# Tuning a minibinder against a secreted Komagataeibacter protein

The target is a secreted protein from Komagataeibacter, possibly just one domain of it, and the starting design is a 78-residue minibinder.

Target: MRLRLSAIMMTTGLLLAGCDNKPGVNLGGIGGTPNPYNYMKASGQCQVGTPVAAGKNTRTATMQVRSDDGYCAIETRVSAGHPYASFGVSPAPDHGKVFIYNYNDHTYVTYTANTAYSGEDKFRVVLIPGGSQPREYMDVTATVTAPVVSGAK

Starting design: QDFYYILEQLAKKKAKKYKKILKKKGGLKVKFRSDEYYFFYEFSNGMQLNVSKKMIKSEEEFEEILDSQFDFFLEQVQ

A model of the two together, with the target as the first chain:
């Protein structure tokens, strides 16, 4: 015969999913510092093609991303093996938002599509290596697929 | 004299300069902010420009980077 303690375990805190998506803040992850953006939700679909040379100091990149409020990221760095000193977005995407940050030796170009958008989007990233090196461009085309699950949570 | 403080003063000066130019050229609003690691310029049309403080070695390099980025941004604004 076993005695049982009636303890209801409250997993309180089922905190909301809709984490506050704060733009533009990077605490920097040099030398093995934890990535301050680990709280960001990754898209349930994120496929990134290898950037391809497309002219002088220009690369093109593609991604397939779900408009589920999650990000999809392109990992890049200067050919000398360090992150970029400056990142610009111009023109901006029409159907999403871009957030760019450095972590360790890489620069991460992240894109989050507008909720439930379906179609294509595009933007240009302007990347400056520093040290008087010429600026670089990355032209990104995103193919965005809306979530289609009825009864989604 | 904190080097990052000097850079922030330069960044604010550039923000004032380019805010006037971009307002005239395309009616754009520009917001400047900074944190421990970055200077940020955010534009009302969704354009953005960030500079990593740690990657900057001198005031001259910083101004060159800002001017290069803003020159490109000005080319994009009708």
């Amino acid at each position: 015969m076993r005695l049982r303690l009636s303890a209801i375990m409250m997993t309180t805190g089922l905190l909301l999913a809709g984490c506050d998506n704060k733009p533009g803040v990077n605490l920097g992850g040099i030398g093995g510092t934890p990535n301050p953006y680990n709280y960001m939700k990754a898209s349930g679909q994120c496929q990134v093609g290898t950037p391809v040379a497309a002219g002088k100091n220009t690369r093109t990149a593609t991604m397939q991303v779900r408009s589920d409020d999650g990000y999809c990221a392109i990992e890049t760095r200067v050919s000398a093996g360090h992150p970029y000193a400056s990142f610009g977005v111009s023109p901006a995407p029409d159907h999403g938002k871009v957030f760019i940050y450095n972590y360790n030796d890489h620069t991460y170009v992240t894109y989050t599509a507008n909720t439930a958008y379906s179609g294509e989007d595009k933007f240009r990233v302007v990347l400056i290596p520093g040290g008087s090196q010429p600026r670089e461009y990355m032209d990104v085309t995103a193919t965005v697929t809306a979530p289609v699950v009825s009864g989604a949570k | 004299q904190d080097f990052y403080y000097i850079l922030e003063q330069l960044a604010k000066k550039k923000a004032k300069k380019y805010k006037k130019i971009l307002k005239k050229k395309g009616g754009l609003k520009v917001k400047f902010r900074s944190d421990e690691y970055y200077f940020f310029y955010e534009f009302s049309n969704g354009m953005q420009l960030n500079v990593s403080k740690k990657m900057i070695k001198s005031e001259e390099e910083f101004e060159e980077i800002l001017d290069s980025q803003f020159d490109f941004f000005l080319e994009q604004v009708q």

All structures and effects on binding are a prediction model's presumably reasonable guesses, and none has been measured.

The binder lays its third strand alongside a target strand, with backbone hydrogen bonds joining binder Gln48, Asn50 and Ser52 to target Val89, Phe87 and Ala85, respectively. Its second helix covers the adjoining surface, where Ile65, Gln69 and Phe72 meet a patch around target Val126 and Ile128. From the binder's second strand, Tyr38 reaches target Phe87 and the backbone of Asn102.

## Step 1: Position 50

Changing binder asparagine 50 to threonine gives a better predicted binder, which becomes the running best. Both residues make the same backbone hydrogen bonds to target Ser86 and Phe87 and rest against Phe87. The pose shifts, bringing binder Tyr38 onto target Tyr101, while binder Tyr37 and Phe72 leave target Leu27 and Arg124. Threonine's small, polar, beta-branched side chain may suit this strand position.

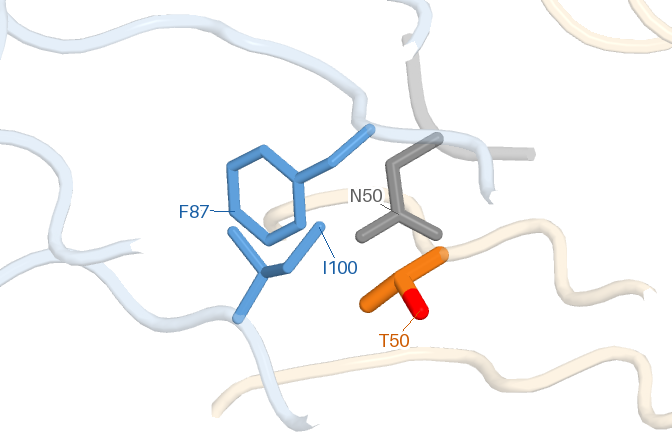
Asparagine 50 to threonine beside target Phe87 and Ile100, with the old side chain gray, the new one orange and target residues blue. In every panel, a dashed line is a polar contact in that particular model; the text counts only contacts that most of the models share.

## Step 2: Position 49

The substitution of leucine 49 to isoleucine outperforms the running best in silico and is carried forward. Either side chain only grazes target Ser86, Phe87 and Gly88. The differences lie in the binder's second helix: Gln69 gains a hydrogen bond to the target Val126 backbone, Phe72 settles on target Ser90 and Arg124, and Phe73 leaves target Gly88. A bulky, beta-branched hydrophobic residue may steady the strand and help seat the helix.

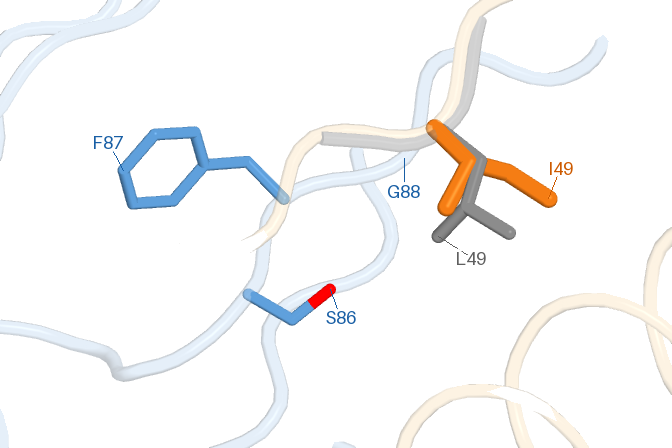
Leucine 49 to isoleucine, with target Ser86, Phe87 and Gly88.

## Step 3: Position 52

With serine 52 to alanine, the prediction is essentially unchanged, and the running best stays. This third-strand residue keeps its backbone hydrogen bond to target Ala85 but stops packing against it, while binder Phe73 regains target Gly88. The serine hydroxyl appears dispensable.

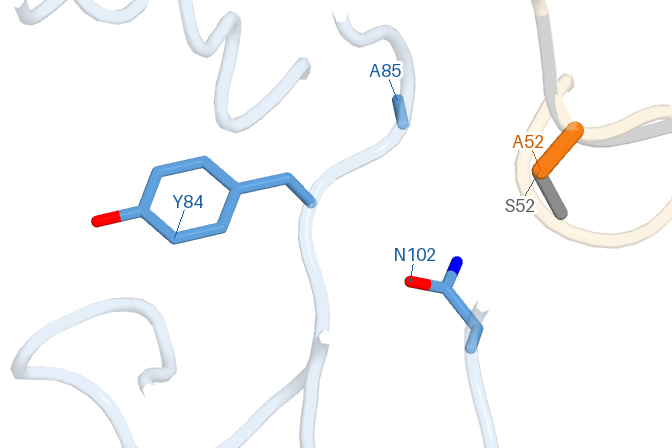
Serine 52 to alanine, near target Tyr84, Ala85 and Asn102.

## Step 4: Positions 52, 61 and 64

Together, serine 52 to arginine, glutamate 61 to valine and glutamate 64 to methionine are strongly disfavored by the calculation and are dropped. In the running best, Ser52 pairs with target Ala85, Glu61 bonds to the target Gly131 backbone, and Glu64 brushes target Ser132. The variant cannot be placed reliably, so its contacts are unknown. Arginine might crowd the paired strands, and valine cannot make a side-chain hydrogen bond, but no single cause is isolated.

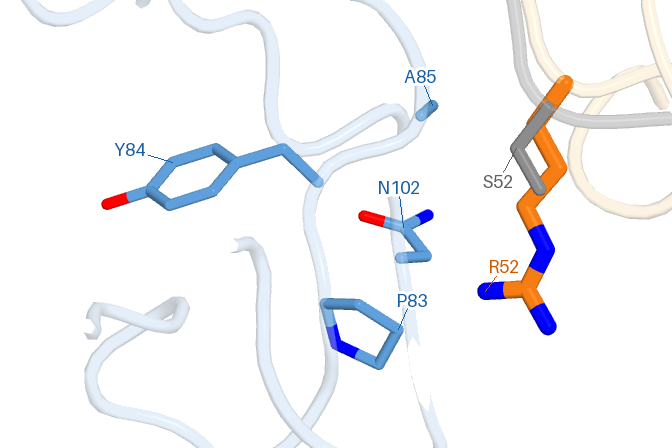
Serine 52 to arginine, with target Pro83, Tyr84, Ala85 and Asn102.

## Step 5: Position 36

Shortening glutamate 36 to aspartate makes no appreciable difference in silico and is not kept. Neither acid has a lasting contact with the target from this binder loop, which fits the indifference to side-chain length.

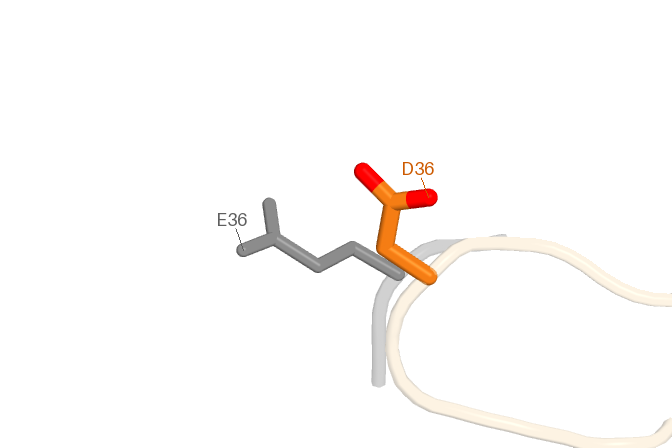
Glutamate 36 to aspartate, with no target residue near enough to draw.

## Step 6: Position 48

A design changing glutamine 48 to serine is about as likely to bind, by the model, so the running best is retained. Serine preserves the backbone pairing with target Val89 but gives up glutamine's packing on that residue and its hydrogen bond to the target Val98 backbone. Those extra contacts seem to contribute little.

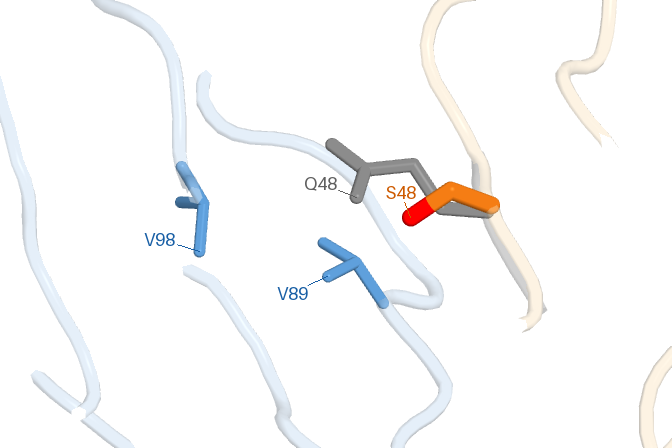
Glutamine 48 to serine, beside target Val89 and Val98.

## Step 7: Position 50

Changing threonine 50 to isoleucine yields a poorer predicted binder, and threonine stays. The backbone bonds to target Ser86 and Phe87 persist, as does packing on Phe87, so the contacts do not explain the decline. Since both residues are beta-branched, branching alone is insufficient; threonine's smaller size or hydroxyl may matter.

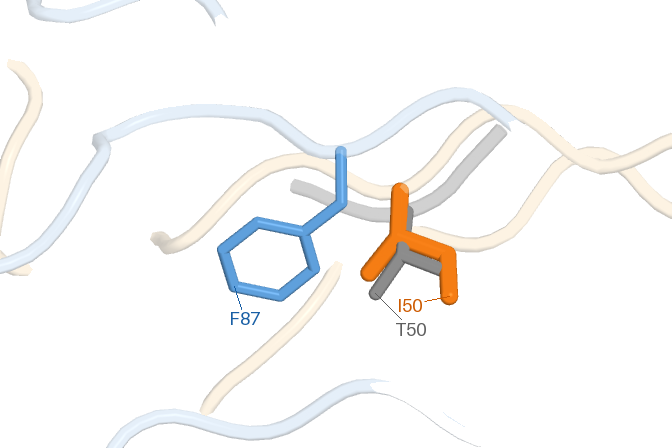
Threonine 50 to isoleucine, against target Phe87.

## Step 8: Position 64

The substitution of glutamate 64 to aspartate performs on a par with the running best in silico and is set aside. Glutamate only skims target Ser132 from the second helix, and the shorter aspartate has no steady partner on the target. So marginal a contact apparently costs little to lose.

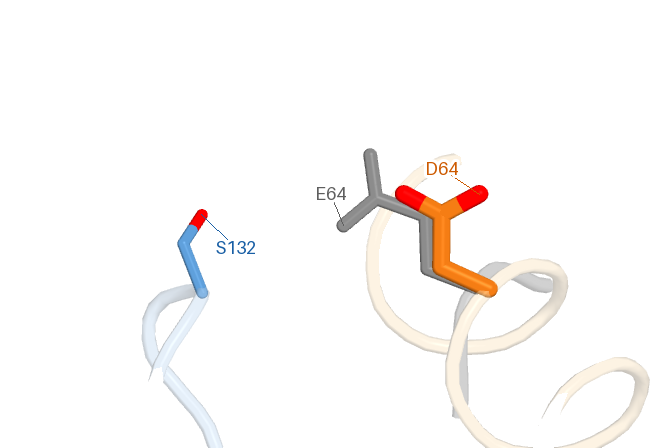
Glutamate 64 to aspartate, near target Ser132.

## Step 9: Position 51

The calculation neither favors nor disfavors valine 51 to serine, and valine is retained. Where valine lightly touches target Ala85 and Ser86, serine forms a hydrogen bond to Ser86. Binder Phe73 also gains target Gly88, while binder Ser52 stops packing on target Ala85. The new bond may simply offset the loss of valine's strand preference.

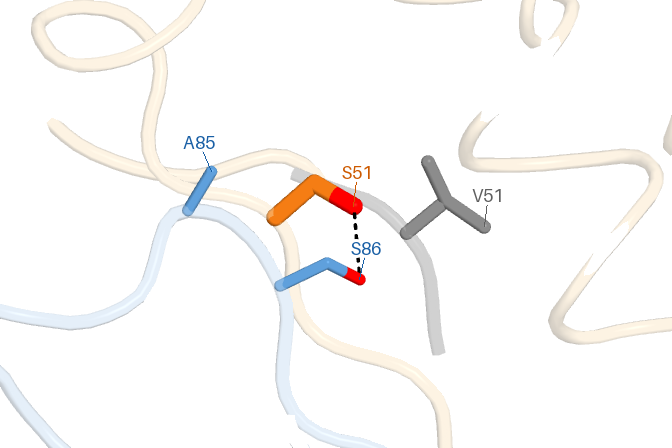
Valine 51 to serine, with target Ala85 and Ser86.

## Step 10: Positions 51, 72 and 73

Combining valine 51 to leucine, phenylalanine 72 to leucine and phenylalanine 73 to tyrosine gives a comparable predicted binder, which is not adopted. Leu51 remains as peripheral as valine. Leu72 only grazes target Val126, Arg135 and Tyr137, where the ring packs broadly, but Tyr73 bonds to the target Val89 backbone and rests on Ser90.

Elsewhere, binder Ser68 loses its bond to target Arg135, and binder Gln69 its hold on target Val126. Binder Asp35, Phe40 and Gln76 gain contacts with target Tyr37, Phe99 and Ser90, respectively. Gains and losses plausibly cancel.

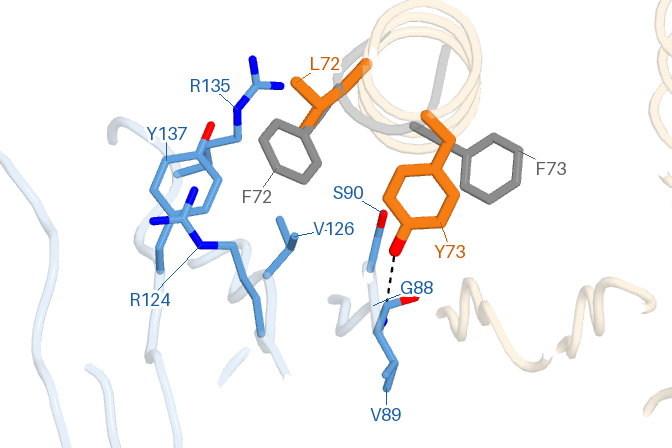
Phenylalanine 72 to leucine and phenylalanine 73 to tyrosine, among target residues including Val89, Ser90, Val126 and Arg135.

## Step 11: Position 72

On its own, phenylalanine 72 to leucine roughly matches the running best in silico, and phenylalanine stays. Leucine still packs against target Val126 and Arg135, but no longer against Ser90, Arg124 or Tyr137. Binder Gln69 loses target Val126, while binder Asp35 bonds to target Tyr37 and binder Phe73 meets target Gly88. An aromatic ring seems optional at 72.

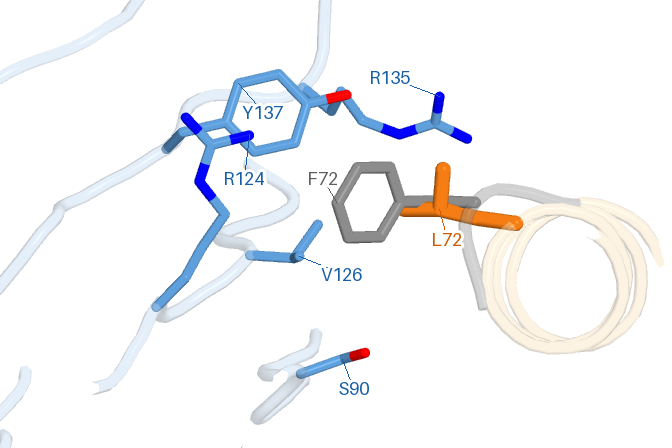
Phenylalanine 72 to leucine, with target Ser90, Arg124, Val126, Arg135 and Tyr137.

## Step 12: Positions 47, 49 and 61

With methionine 47 to alanine, isoleucine 49 to asparagine and glutamate 61 to glutamine, the design is less likely to bind, by the model, and is discarded. Ala47 still touches target Ser90, Asn49 skims the target strand, and Gln61 bonds to the backbone of target Gly130 instead of Gly131.

Binder Gln48 loses its packing on target Val89 and its bond to Val98, and binder Ser52 its packing on target Ala85, although binder Gln69 and Gln76 gain target Phe87 and Ser90. Removing hydrophobic bulk may loosen the third strand, but the substitutions cannot be judged separately.

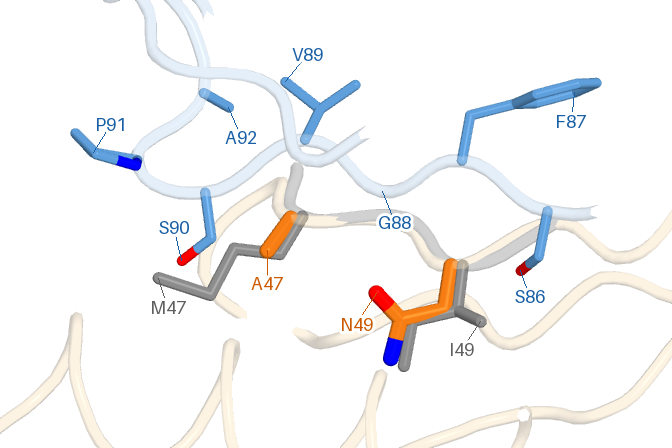
Methionine 47 to alanine and isoleucine 49 to asparagine, along target Ser86 through Ala92.

## Step 13: Position 50

The substitution of threonine 50 to asparagine underperforms in silico and is not kept. Contacts with target Ser86 and Phe87 are unchanged and offer no explanation. The result agrees with step 1 and shows that the preference for threonine holds with Ile49 next door.

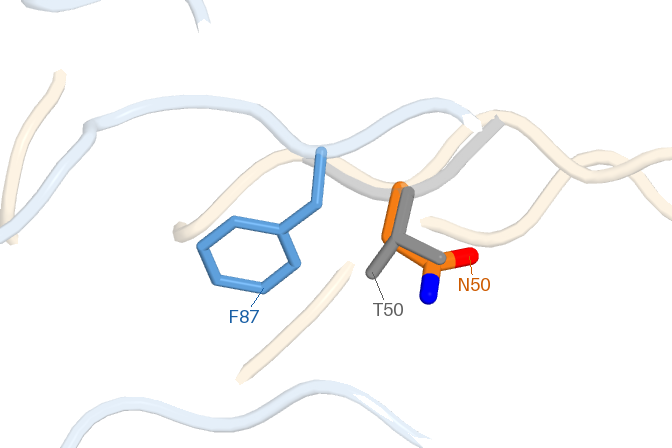
Threonine 50 to asparagine, against target Phe87.

## Step 14: Positions 18, 48 and 52

Together, tyrosine 18 to methionine, glutamine 48 to threonine and serine 52 to alanine are favored by the calculation, and all enter the running best. Position 18, in the binder's first helix, has no lasting target contact either way. Thr48 and Ala52 keep their backbone bonds to target Val89 and Ala85 while shedding their predecessors' other contacts, so the interface does not account for the gain.

Threonine's strand preference or an internal effect of Met18 could contribute. Ala52 alone is neutral in step 3, and neither of the others is isolated.

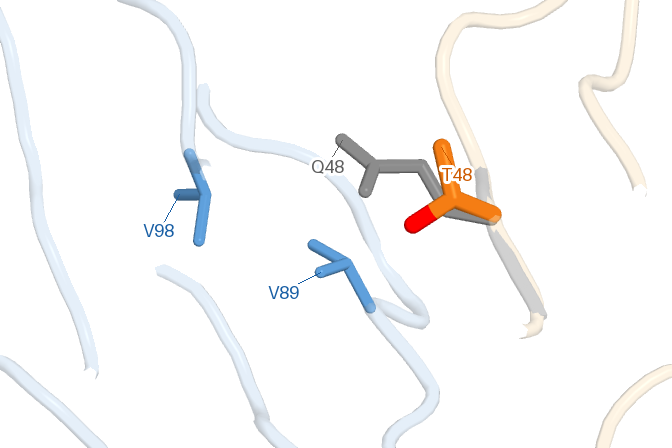
Glutamine 48 to threonine, beside target Val89 and Val98.

## Step 15: Positions 35, 48 and 51

Changing aspartate 35 to phenylalanine, threonine 48 to isoleucine and valine 51 to threonine produces a far poorer predicted binder, leaving the running best in place. Beforehand, the binder's loop residue Asp35 brushes target Tyr37, Thr48 pairs with target Val89, and Val51 grazes target Ala85 and Ser86. Afterward, the binder's placement is too uncertain to read contacts from, and the cause is unresolved.

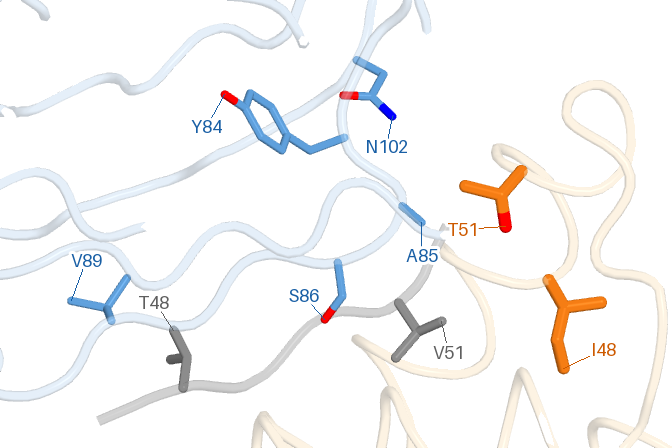
Threonine 48 to isoleucine and valine 51 to threonine, overlaid on the earlier design's pose near target Tyr84, Ala85, Ser86, Val89 and Asn102.

## Step 16: Position 49

Trimming isoleucine 49 to alanine makes binding less likely, by the model, so isoleucine stays. Neither residue touches the target much, yet binder Met47 loses target Pro91, and binder Gln69 loses both its bond and its packing with target Val126. Binder Phe73 gains target Ser90. As in step 2, Ile49 appears to act indirectly, perhaps by supporting the helix that carries Gln69.

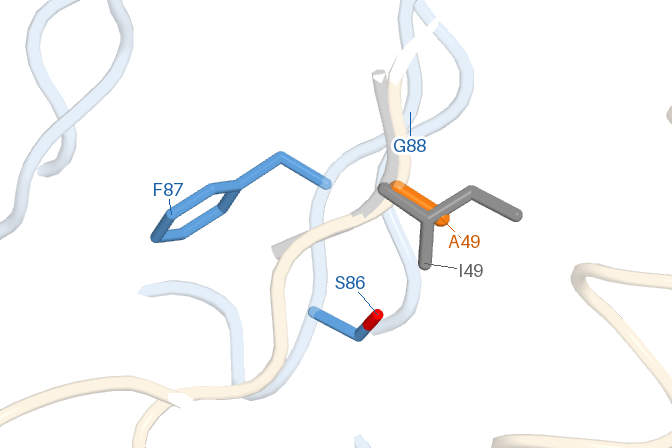
Isoleucine 49 to alanine, with target Ser86, Phe87 and Gly88.

## Step 17: Positions 65, 68 and 72

The combination of isoleucine 65 to methionine, serine 68 to histidine and phenylalanine 72 to valine underperforms by a wide margin in silico and is dropped. Met65 keeps target Ile128 and adds Ala85 and Ser86. His68 lacks serine's hydrogen bond to target Arg135, and Val72 retains only target Val126 and Arg135. Binder Glu64 loses a bond to target Ser132, while binder Gln76 gains target Ser90.

Similar losses at 68 and 72 are tolerated in step 10, so they may not be the whole story. Valine's poor fit in helices or the reshaped side chains at 65 and 68 could also contribute.

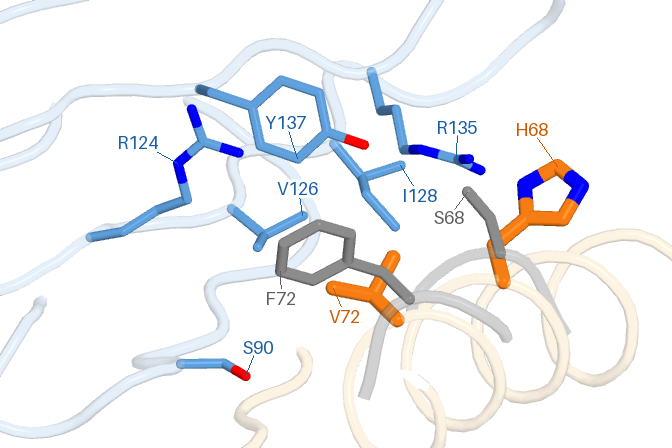
Phenylalanine 72 to valine and serine 68 to histidine, facing target residues including Val126, Ile128 and Arg135.

## Step 18: Position 40

The calculation is indifferent to changing phenylalanine 40 to tryptophan, and the running best stands. The larger ring, on the second strand, turns a glancing contact with target Phe99 into fuller packing, but binder Tyr38 comes away from target Tyr37. One aromatic contact seems to be traded for another.

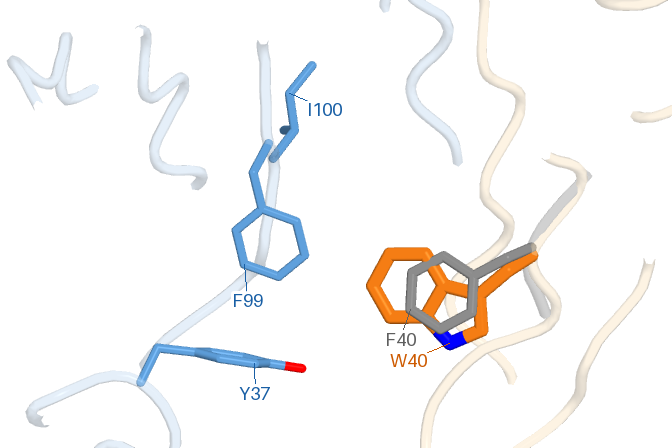
Phenylalanine 40 to tryptophan, near target Tyr37, Phe99 and Ile100.

## Step 19: Positions 47, 48 and 69

With methionine 47 to leucine, threonine 48 to phenylalanine and glutamine 69 to tryptophan, the design is much less likely to bind, by the model, and is discarded. Leu47 gives up packing on target Ser90 and Pro91, and Phe48 loses the backbone pairing with target Val89. Trp69 keeps a bond to target Ser86 and spreads over Ser86 through Gly88, Val126 and Ile128, but lacks the bond to the Val126 backbone.

Binder Tyr38 comes off target Tyr37, Phe87 and Tyr101. Binder Met55 gains target His82, and binder Glu75 forms a salt bridge with target Arg135. The large rings may disturb the strand pairing despite these additions, though no substitution can be singled out.

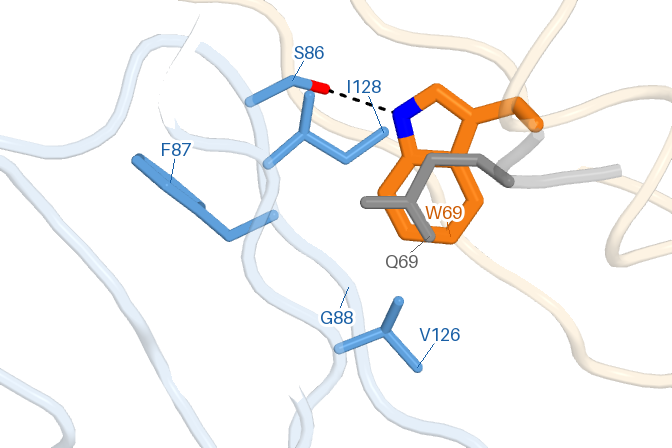
Glutamine 69 to tryptophan, with target Ser86, Phe87, Gly88, Val126 and Ile128.

## The final design

The overall best comes from step 14 and is a far better predicted binder than the start. It carries tyrosine 18 to methionine, glutamine 48 to threonine, leucine 49 to isoleucine, asparagine 50 to threonine and serine 52 to alanine.

Final design: QDFYYILEQLAKKKAKKMKKILKKKGGLKVKFRSDEYYFFYEFSNGMTITVAKKMIKSEEEFEEILDSQFDFFLEQVQ

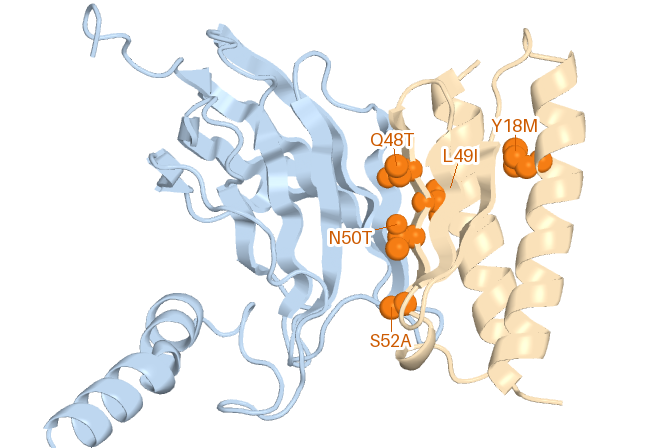
The whole final complex, with the target pale blue, the binder pale orange and side chains that differ from the start as orange spheres.

## What this target wants from a binder

The predictions favor a strand whose backbone pairs with target Val89, Phe87 and Ala85 through binder positions 48, 50 and 52. Threonine is preferred at 50, and isoleucine at 49, probably as structural support. Small side chains suffice at the ends: threonine or serine at 48, and alanine or serine at 52.

Around that strand, the favored design rests Tyr38 on target Tyr37, Phe87 and Tyr101, and Met47 on target Ser90 and Pro91. Its helix offers hydrophobic Ile65 to target Ile128, while polar Glu61, Ser68 and Gln69 bond to target Gly131, Arg135, and Ser86 and Val126, respectively. None of these binder residues is varied alone, so their requirements are less certain. At 72, either phenylalanine or leucine can cover target Val126 and Arg135.

The predictions argue against asparagine or isoleucine at 50 and alanine at 49. They also disfavor combinations that put large residues at 48, 52 or 69, strip hydrophobic bulk from 47 and 49, or reshape 65, 68 and 72 together. Added contacts at 40, 51 or 73 bring no net computed gain in the variants tried.